# Mutations at the interface of a minibinder with the trigger factor PPIase domain

The target is the FKBP-type PPIase domain of trigger factor, a bacterial protein-folding chaperone, from Anaplasma phagocytophilum. The site combines aromatic side chains on the domain's strands with several surrounding loops, one of them rich in glycine.

Target sequence: GDRVTISYRSAFKGKALRGGSAQGFTFVLGKGQLLEQFERQIVGMKKGESKEFKLEFPLDYMAKHFAGKEVDMHVTVERLSVKDEI

Starting binder, 64 residues: QPNRLIFVTEKDLKEILKKQGFESQYDRVLKKLKDSGSDQPVEFIFKDKNGNEIEMFFNLVEEQ

All structures and effects on binding are estimates from a structure prediction model, presumably reasonable but not measured. Each candidate is made from, and compared with, the best design so far, called the incumbent.

## The edge near target Phe25 and Gln33

The first candidate changes binder Phe57 to Leu in the third strand, where the phenylalanine lies against target Phe25 and Gln33. It ranks better and becomes the incumbent. Leucine keeps only the Phe25 contact, while binder Gln64 gains one with target Phe12. A smaller hydrophobic group may fit this edge more easily.

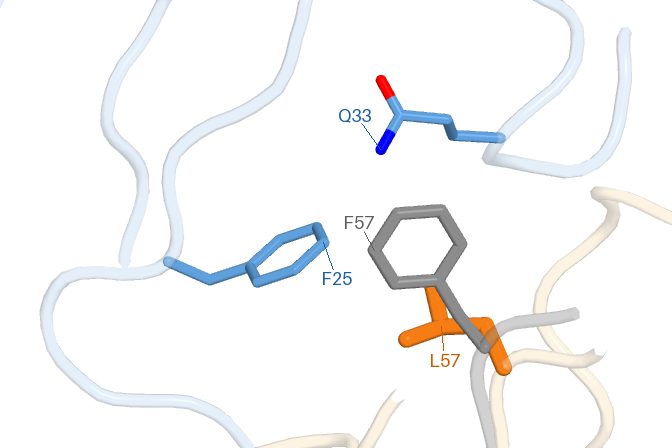
Binder Phe57 to Leu beside target Phe25 and Gln33, with the old side chain gray, the new one orange and target residues blue. In every panel, a dashed line is a polar contact in that particular model; the text goes by what most predictions agree on, which may be fewer bonds.

Binder Asp39 to Glu lengthens a loop residue that shares a backbone hydrogen bond with target Gln23. The candidate ranks about the same and is not kept. The bond persists, as expected for an interaction that involves neither side chain.

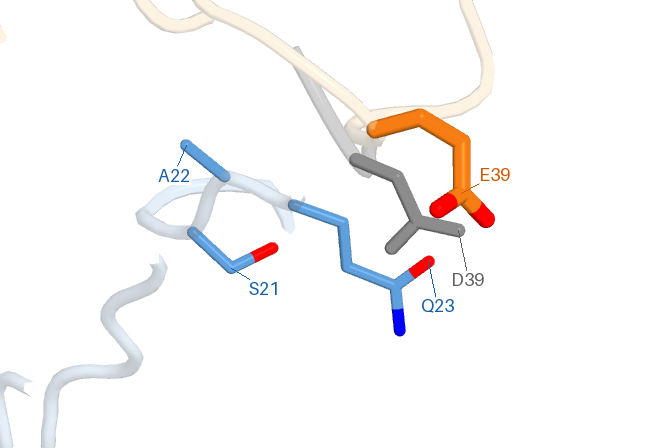
Binder Asp39 to Glu near target Ser21, Ala22 and Gln23.

In the binder's first strand, Leu5 to Gln replaces a residue that contacts target Leu34 and hydrogen bonds through its backbone to target Gln33 and Tyr61. The candidate ranks far lower and is discarded. It cannot be placed reliably on the target, possibly because a polar amide suits this hydrophobic contact poorly.

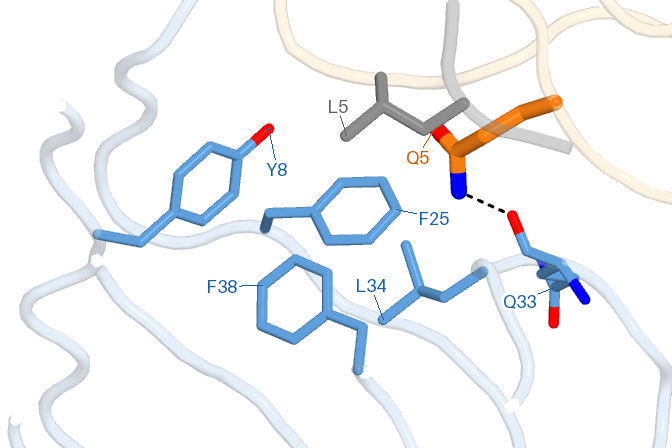
Binder Leu5 to Gln among target Tyr8, Phe25, Gln33, Leu34 and Phe38.

Binder Arg4 to Trp alters the preceding loop residue, which only grazes target Gly32 through Leu35. The mutation is predicted to be tolerated, and the incumbent stays. Tryptophan rests on target Leu35, but this peripheral contact appears to add little.

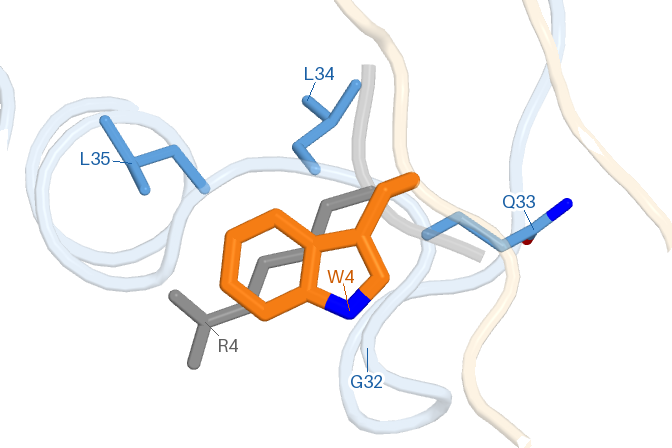
Binder Arg4 to Trp alongside target Gly32 through Leu35.

## The aromatic pocket and the glycine-rich loop

The next candidate combines binder Phe7 to Ala with Pro41 to Lys. Phe7, on the first strand, sits among target Tyr8, Leu17, Gly20, Phe57 and Phe66, while loop residue Pro41 meets target Ala22 and Phe25. The pair ranks far worse and is dropped. No dependable binding arrangement emerges. Emptying the aromatic pocket is a plausible cause, but a charge beside target Phe25 could also contribute.

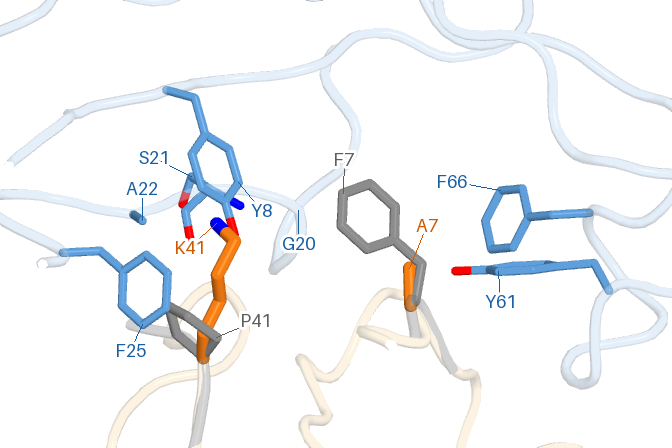
Binder Phe7 to Ala and Pro41 to Lys, laid onto the earlier pose, near target Tyr8, Phe25 and Phe66.

Binder Ser38 to Tyr enlarges a loop residue whose backbone hydrogen bonds to target Ser21. This candidate ranks far higher and is carried forward. Tyrosine lies across target Arg18 and Gly19, and its backbone pairs with those of target Gly20 and Ser21. Binder Phe7 also gains contact with target Met73. Glycines leave the target's main chain exposed, so a larger side chain can probably cover it and help align the two loops.

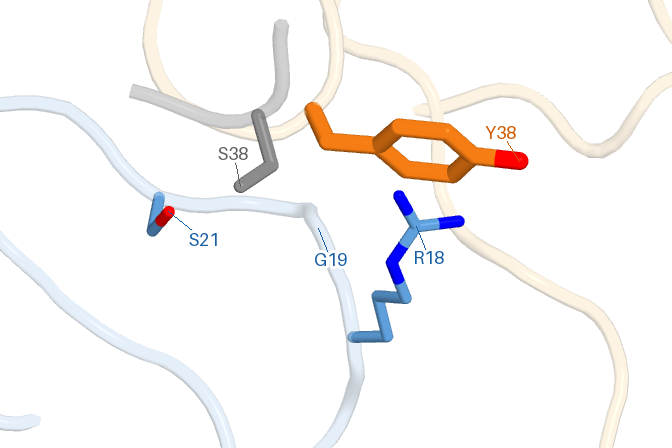
Binder Ser38 to Tyr beside target Arg18, Gly19 and Ser21.

Binder Leu5 to Val and Phe7 to Tyr together alter the first strand's contacts with target Leu34 and the aromatic pocket. The combination is predicted to be severely damaging and is rejected. Its position on the target is uncertain. Valine may be too short, or the tyrosine hydroxyl costly to bury, but the effects cannot be separated.

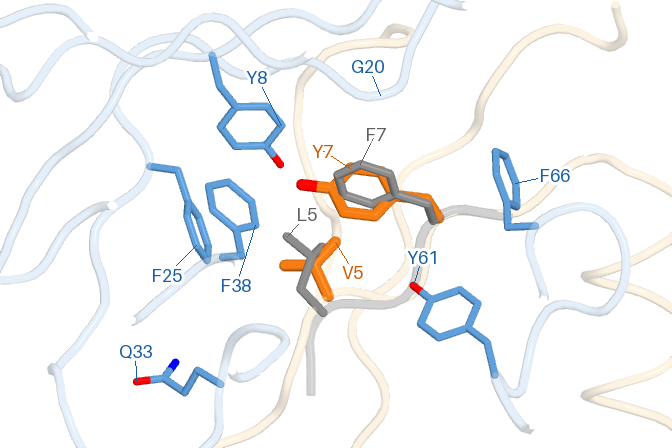
Binder Leu5 to Val and Phe7 to Tyr, laid onto the earlier pose, near target Tyr8, Gln33 and Phe66.

At the binder's C terminus, Gln64 to Met replaces a residue in faint contact with target Ala16, Leu17 and Arg18. The ranking is essentially unchanged, so glutamine stays. Methionine reaches target Phe12, Leu17, His65 and Phe66, although the cost of ordering a flexible tail may offset this packing.

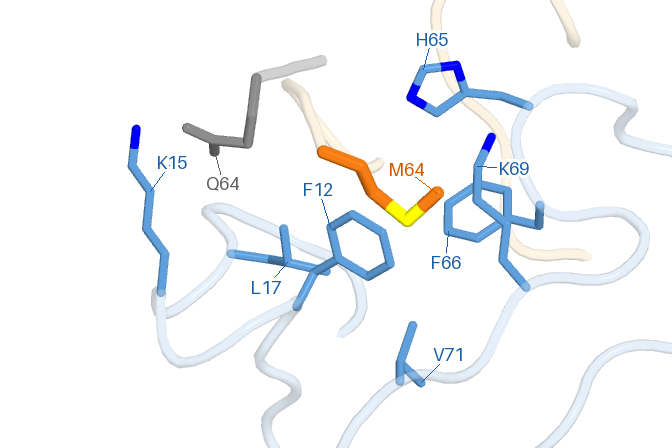
Binder Gln64 to Met near target Phe12, Leu17, His65 and Phe66.

Binder Tyr38 to Met exchanges the ring covering target Arg18 and Gly19 for a flexible chain. The candidate ranks about level with the incumbent, which is retained. Methionine reproduces the packing and backbone hydrogen bonds, suggesting that bulk matters here more than aromaticity.

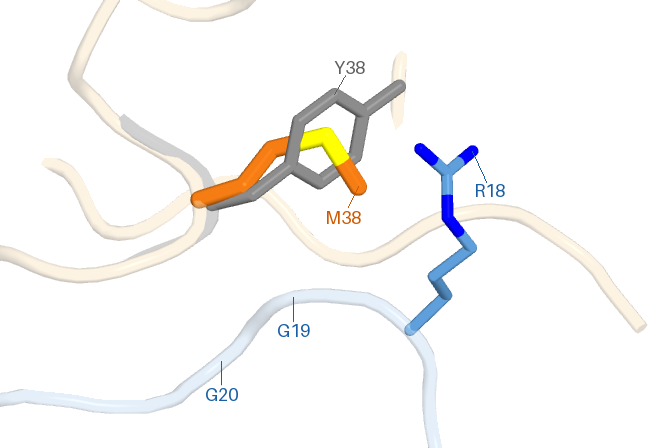
Binder Tyr38 to Met beside target Arg18, Gly19 and Gly20.

Another candidate pairs binder Phe7 to Leu, in the pocket, with Asp12 to Gly, in the first helix. Asp12 touches target Ala63 and His65 and hydrogen bonds to the backbone of target Lys64 and His65. The candidate ranks worse and is set aside. Leucine keeps the backbone bond to target Tyr61 but packs only against Phe66, and glycine makes no stable contact. An underfilled pocket or the lost aspartate bonds could each explain the decline.

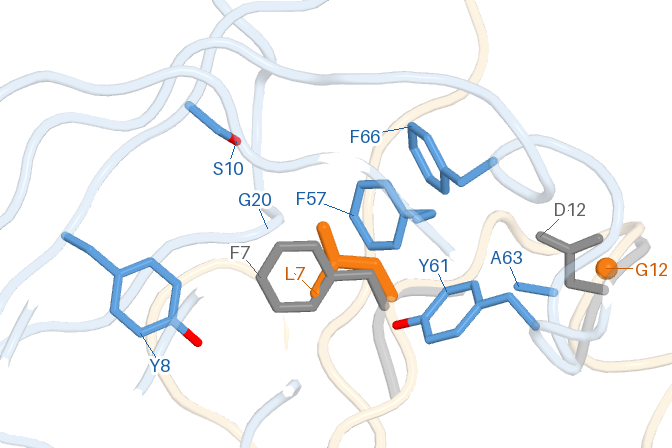
Binder Phe7 to Leu and Asp12 to Gly near target Tyr8, Phe57, Ala63 and Phe66.

## Contacts around target Arg18, Met62 and Phe66

Binder Asp35 to Glu comes with Val61 to Ala. Asp35, in the second helix, has no persistent target contact, whereas Val61, in the third strand, meets target Leu17 and Phe66. The pair is predicted to be advantageous, and both mutations are kept. Alanine retains the Phe66 contact, binder Glu63 engages target Phe12 and His65, and binder Glu62 loses its salt bridge to target Arg18. The smaller residue may let the tail settle differently, though neither mutation is tested alone.

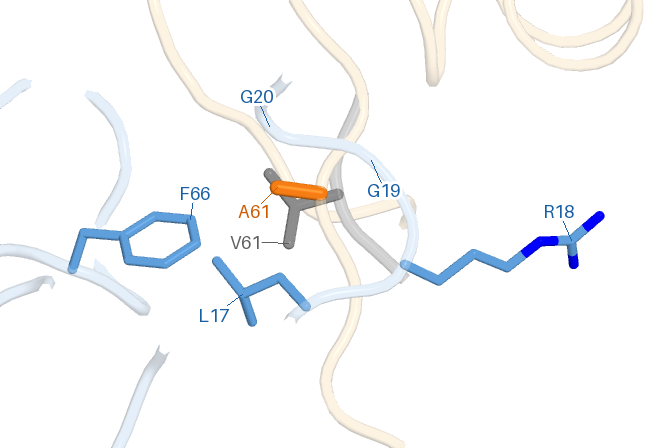
Binder Val61 to Ala near target Leu17 through Gly20 and Phe66.

Binder Ile6 to Glu and Glu62 to Tyr change a strand residue resting on target Tyr61 and Met62 and a tail residue paired with the backbone of target Arg18. The candidate ranks far lower and is discarded. Glu6 keeps both contacts and hydrogen bonds to target Tyr61, and Tyr62 leans on target Arg18, but binder Gln64 loses its hold on target Ala16 and Leu17. The contacts do not readily explain so large a drop; partial burial of the Glu6 charge is one possibility.

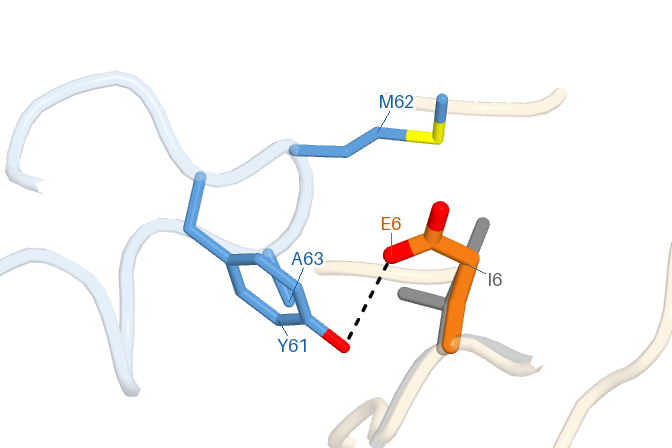
Binder Ile6 to Glu beside target Tyr61, Met62 and Ala63.

Binder Val8 to Ala trims a first-strand residue that just brushes target Ala63 and Phe66. It ranks worse, so valine remains. Alanine makes the same marginal contacts, but binder Ile6 loses target Tyr61 and binder Phe7 loses target Met73. Valine may therefore act by holding its neighbors in position.

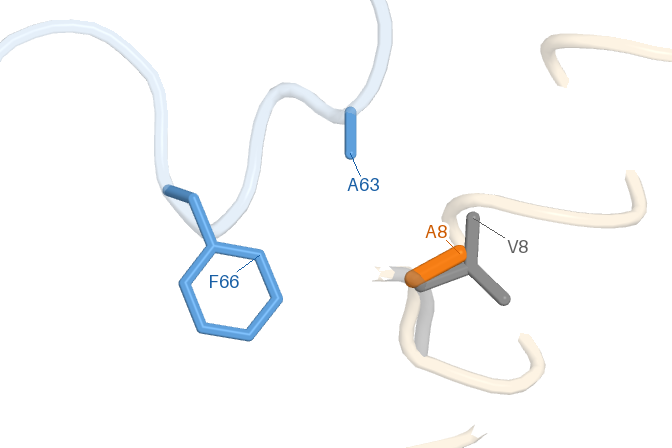
Binder Val8 to Ala near target Ala63 and Phe66.

## The binder's terminal loops

Binder Arg4 to Gln removes a charge that skims target Gly32 and Gln33. The candidate ranks about the same and is not adopted. Glutamine is also only loosely engaged, which, together with the tryptophan result, suggests a permissive position.

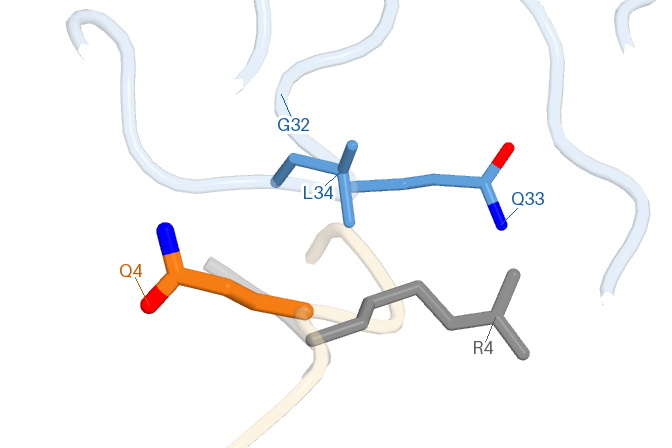
Binder Arg4 to Gln alongside target Gly32, Gln33 and Leu34.

Binder Glu62 to Ala shortens the tail residue whose backbone pairs with target Arg18. The mutation is predicted to be tolerated, leaving the incumbent in place. The backbone bond survives, so the glutamate side chain seems dispensable.

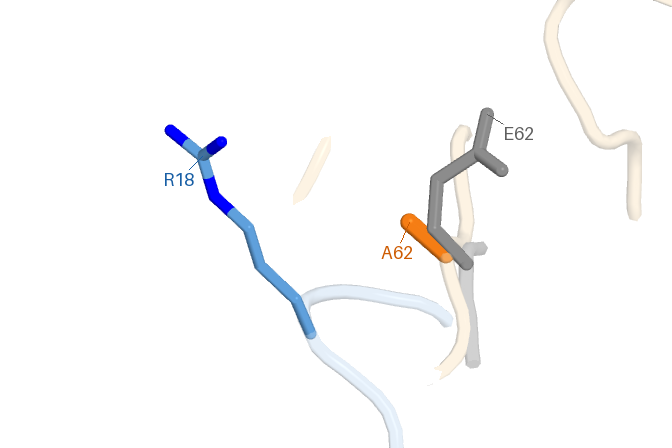
Binder Glu62 to Ala beside target Arg18.

Binder Asn3 to Pro and Asp39 to Glu affect two loops, where Asn3 touches target Leu35 and Asp39 hydrogen bonds to target Ser21. The candidate ranks higher and becomes the incumbent. The Pro3 backbone hydrogen bonds to target Gln33, binder Pro2 packs against that residue, and Glu39 makes only slight contact. Proline may stiffen the N terminus usefully. Asp39 to Glu alone is neutral in an earlier incumbent, which points to the proline without proving its role.

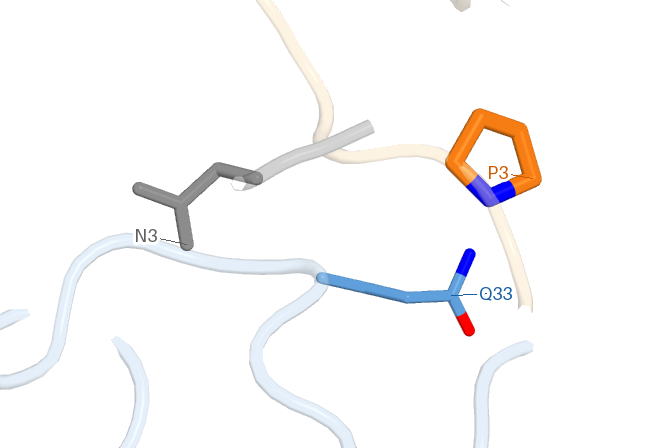
Binder Asn3 to Pro beside target Gln33, with the old binder laid onto the new pose.

## Target Tyr8 and the pocket rim

Binder Phe7 to Tyr adds a hydroxyl to the ring in the aromatic pocket, while Glu62 to Ile changes the tail residue paired with target Arg18. The combination ranks lower and is not kept. Ile62 preserves the backbone bond, and Tyr7 holds the pocket contacts except target Met73. Because binder position 62 accepts alanine, the hydroxyl is the likelier cause, although isoleucine is not tested separately.

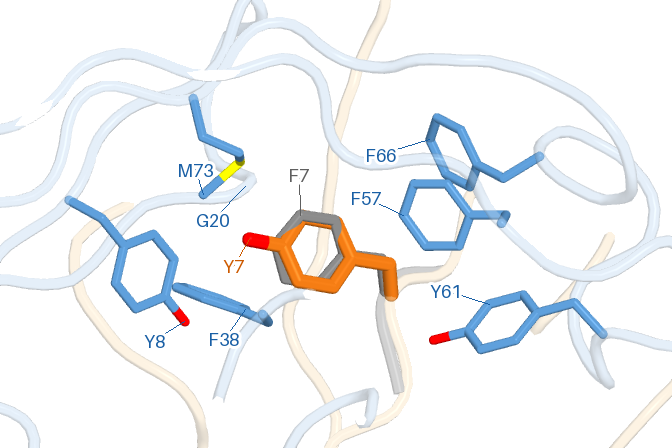
Binder Phe7 to Tyr among target Tyr8, Phe57, Tyr61, Phe66 and Met73.

In the binder's third strand, Asn59 to Gln extends an amide that touches target Gly20 and hydrogen bonds to target Tyr8 and the Ser21 backbone. The mutation is predicted to be damaging, and asparagine stays. Glutamine keeps both bonds and adds one to target Gly19, but binder Tyr38 and Gln40 lose their backbone bonds to target Ser21. The extra length probably disturbs the neighboring loop pairing.

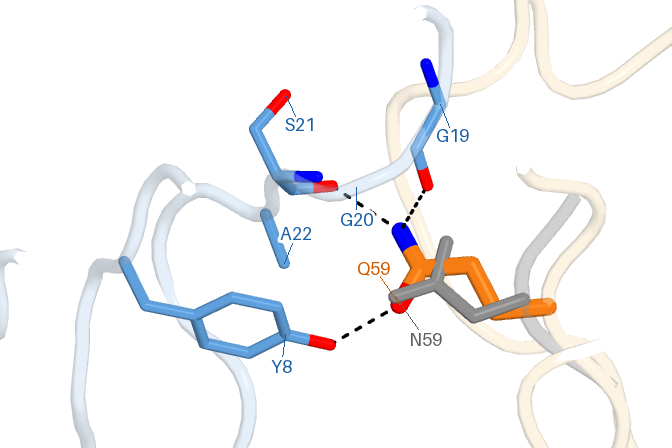
Binder Asn59 to Gln near target Tyr8 and Gly19 through Ala22.

Binder Gln20 to Lys places a charge on the first helix, at a position in glancing contact with target Met62. The ranking hardly moves, and the incumbent stands. Lysine is equally peripheral, and its charge presumably stays in solvent.

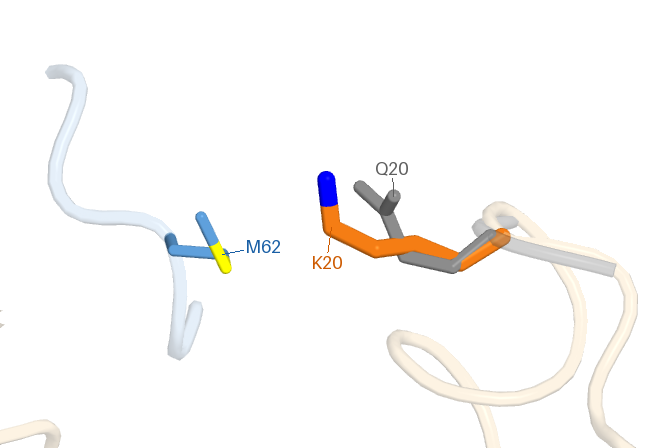
Binder Gln20 to Lys near target Met62.

## The whole interface

The best design carries Asn3 to Pro, Asp35 to Glu, Ser38 to Tyr, Asp39 to Glu, Phe57 to Leu and Val61 to Ala. It ranks far better than the starting binder, and its interface is predicted with confidence.

Final sequence: QPPRLIFVTEKDLKEILKKQGFESQYDRVLKKLKESGYEQPVEFIFKDKNGNEIEMLFNLAEEQ

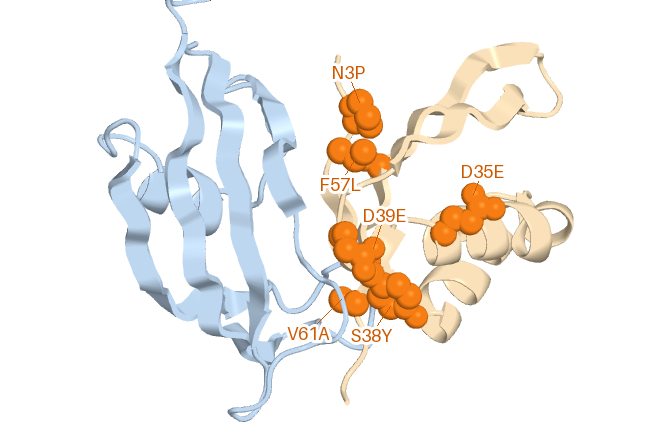
The final complex, with the target pale blue, the binder pale orange and side chains that differ from the start as orange spheres.

The predictions favor a hydrophobic first strand on the binder, with Leu5 against target Leu34, Ile6 against target Tyr61 and Met62, Phe7 in the aromatic pocket and Val8 in support. Along the target's glycine-rich loop, they favor a large side chain such as tyrosine or methionine at binder position 38 and the short amide of binder Asn59. Leucine is preferred to phenylalanine at binder position 57, beside target Phe25. Binder Pro3 and Ala61 accompany improvements, and Asp12 and Pro41 appear worth keeping, although the evidence for these, as for Ile6 and Phe7, comes from paired mutations.

Binder positions 4, 20, 39 and 64 tolerate the substitutions tried, and position 62 accepts alanine. The predictions disfavor more polar or smaller residues at binder positions 5 to 8 and a longer amide at position 59, even when the replacement adds a hydrogen bond.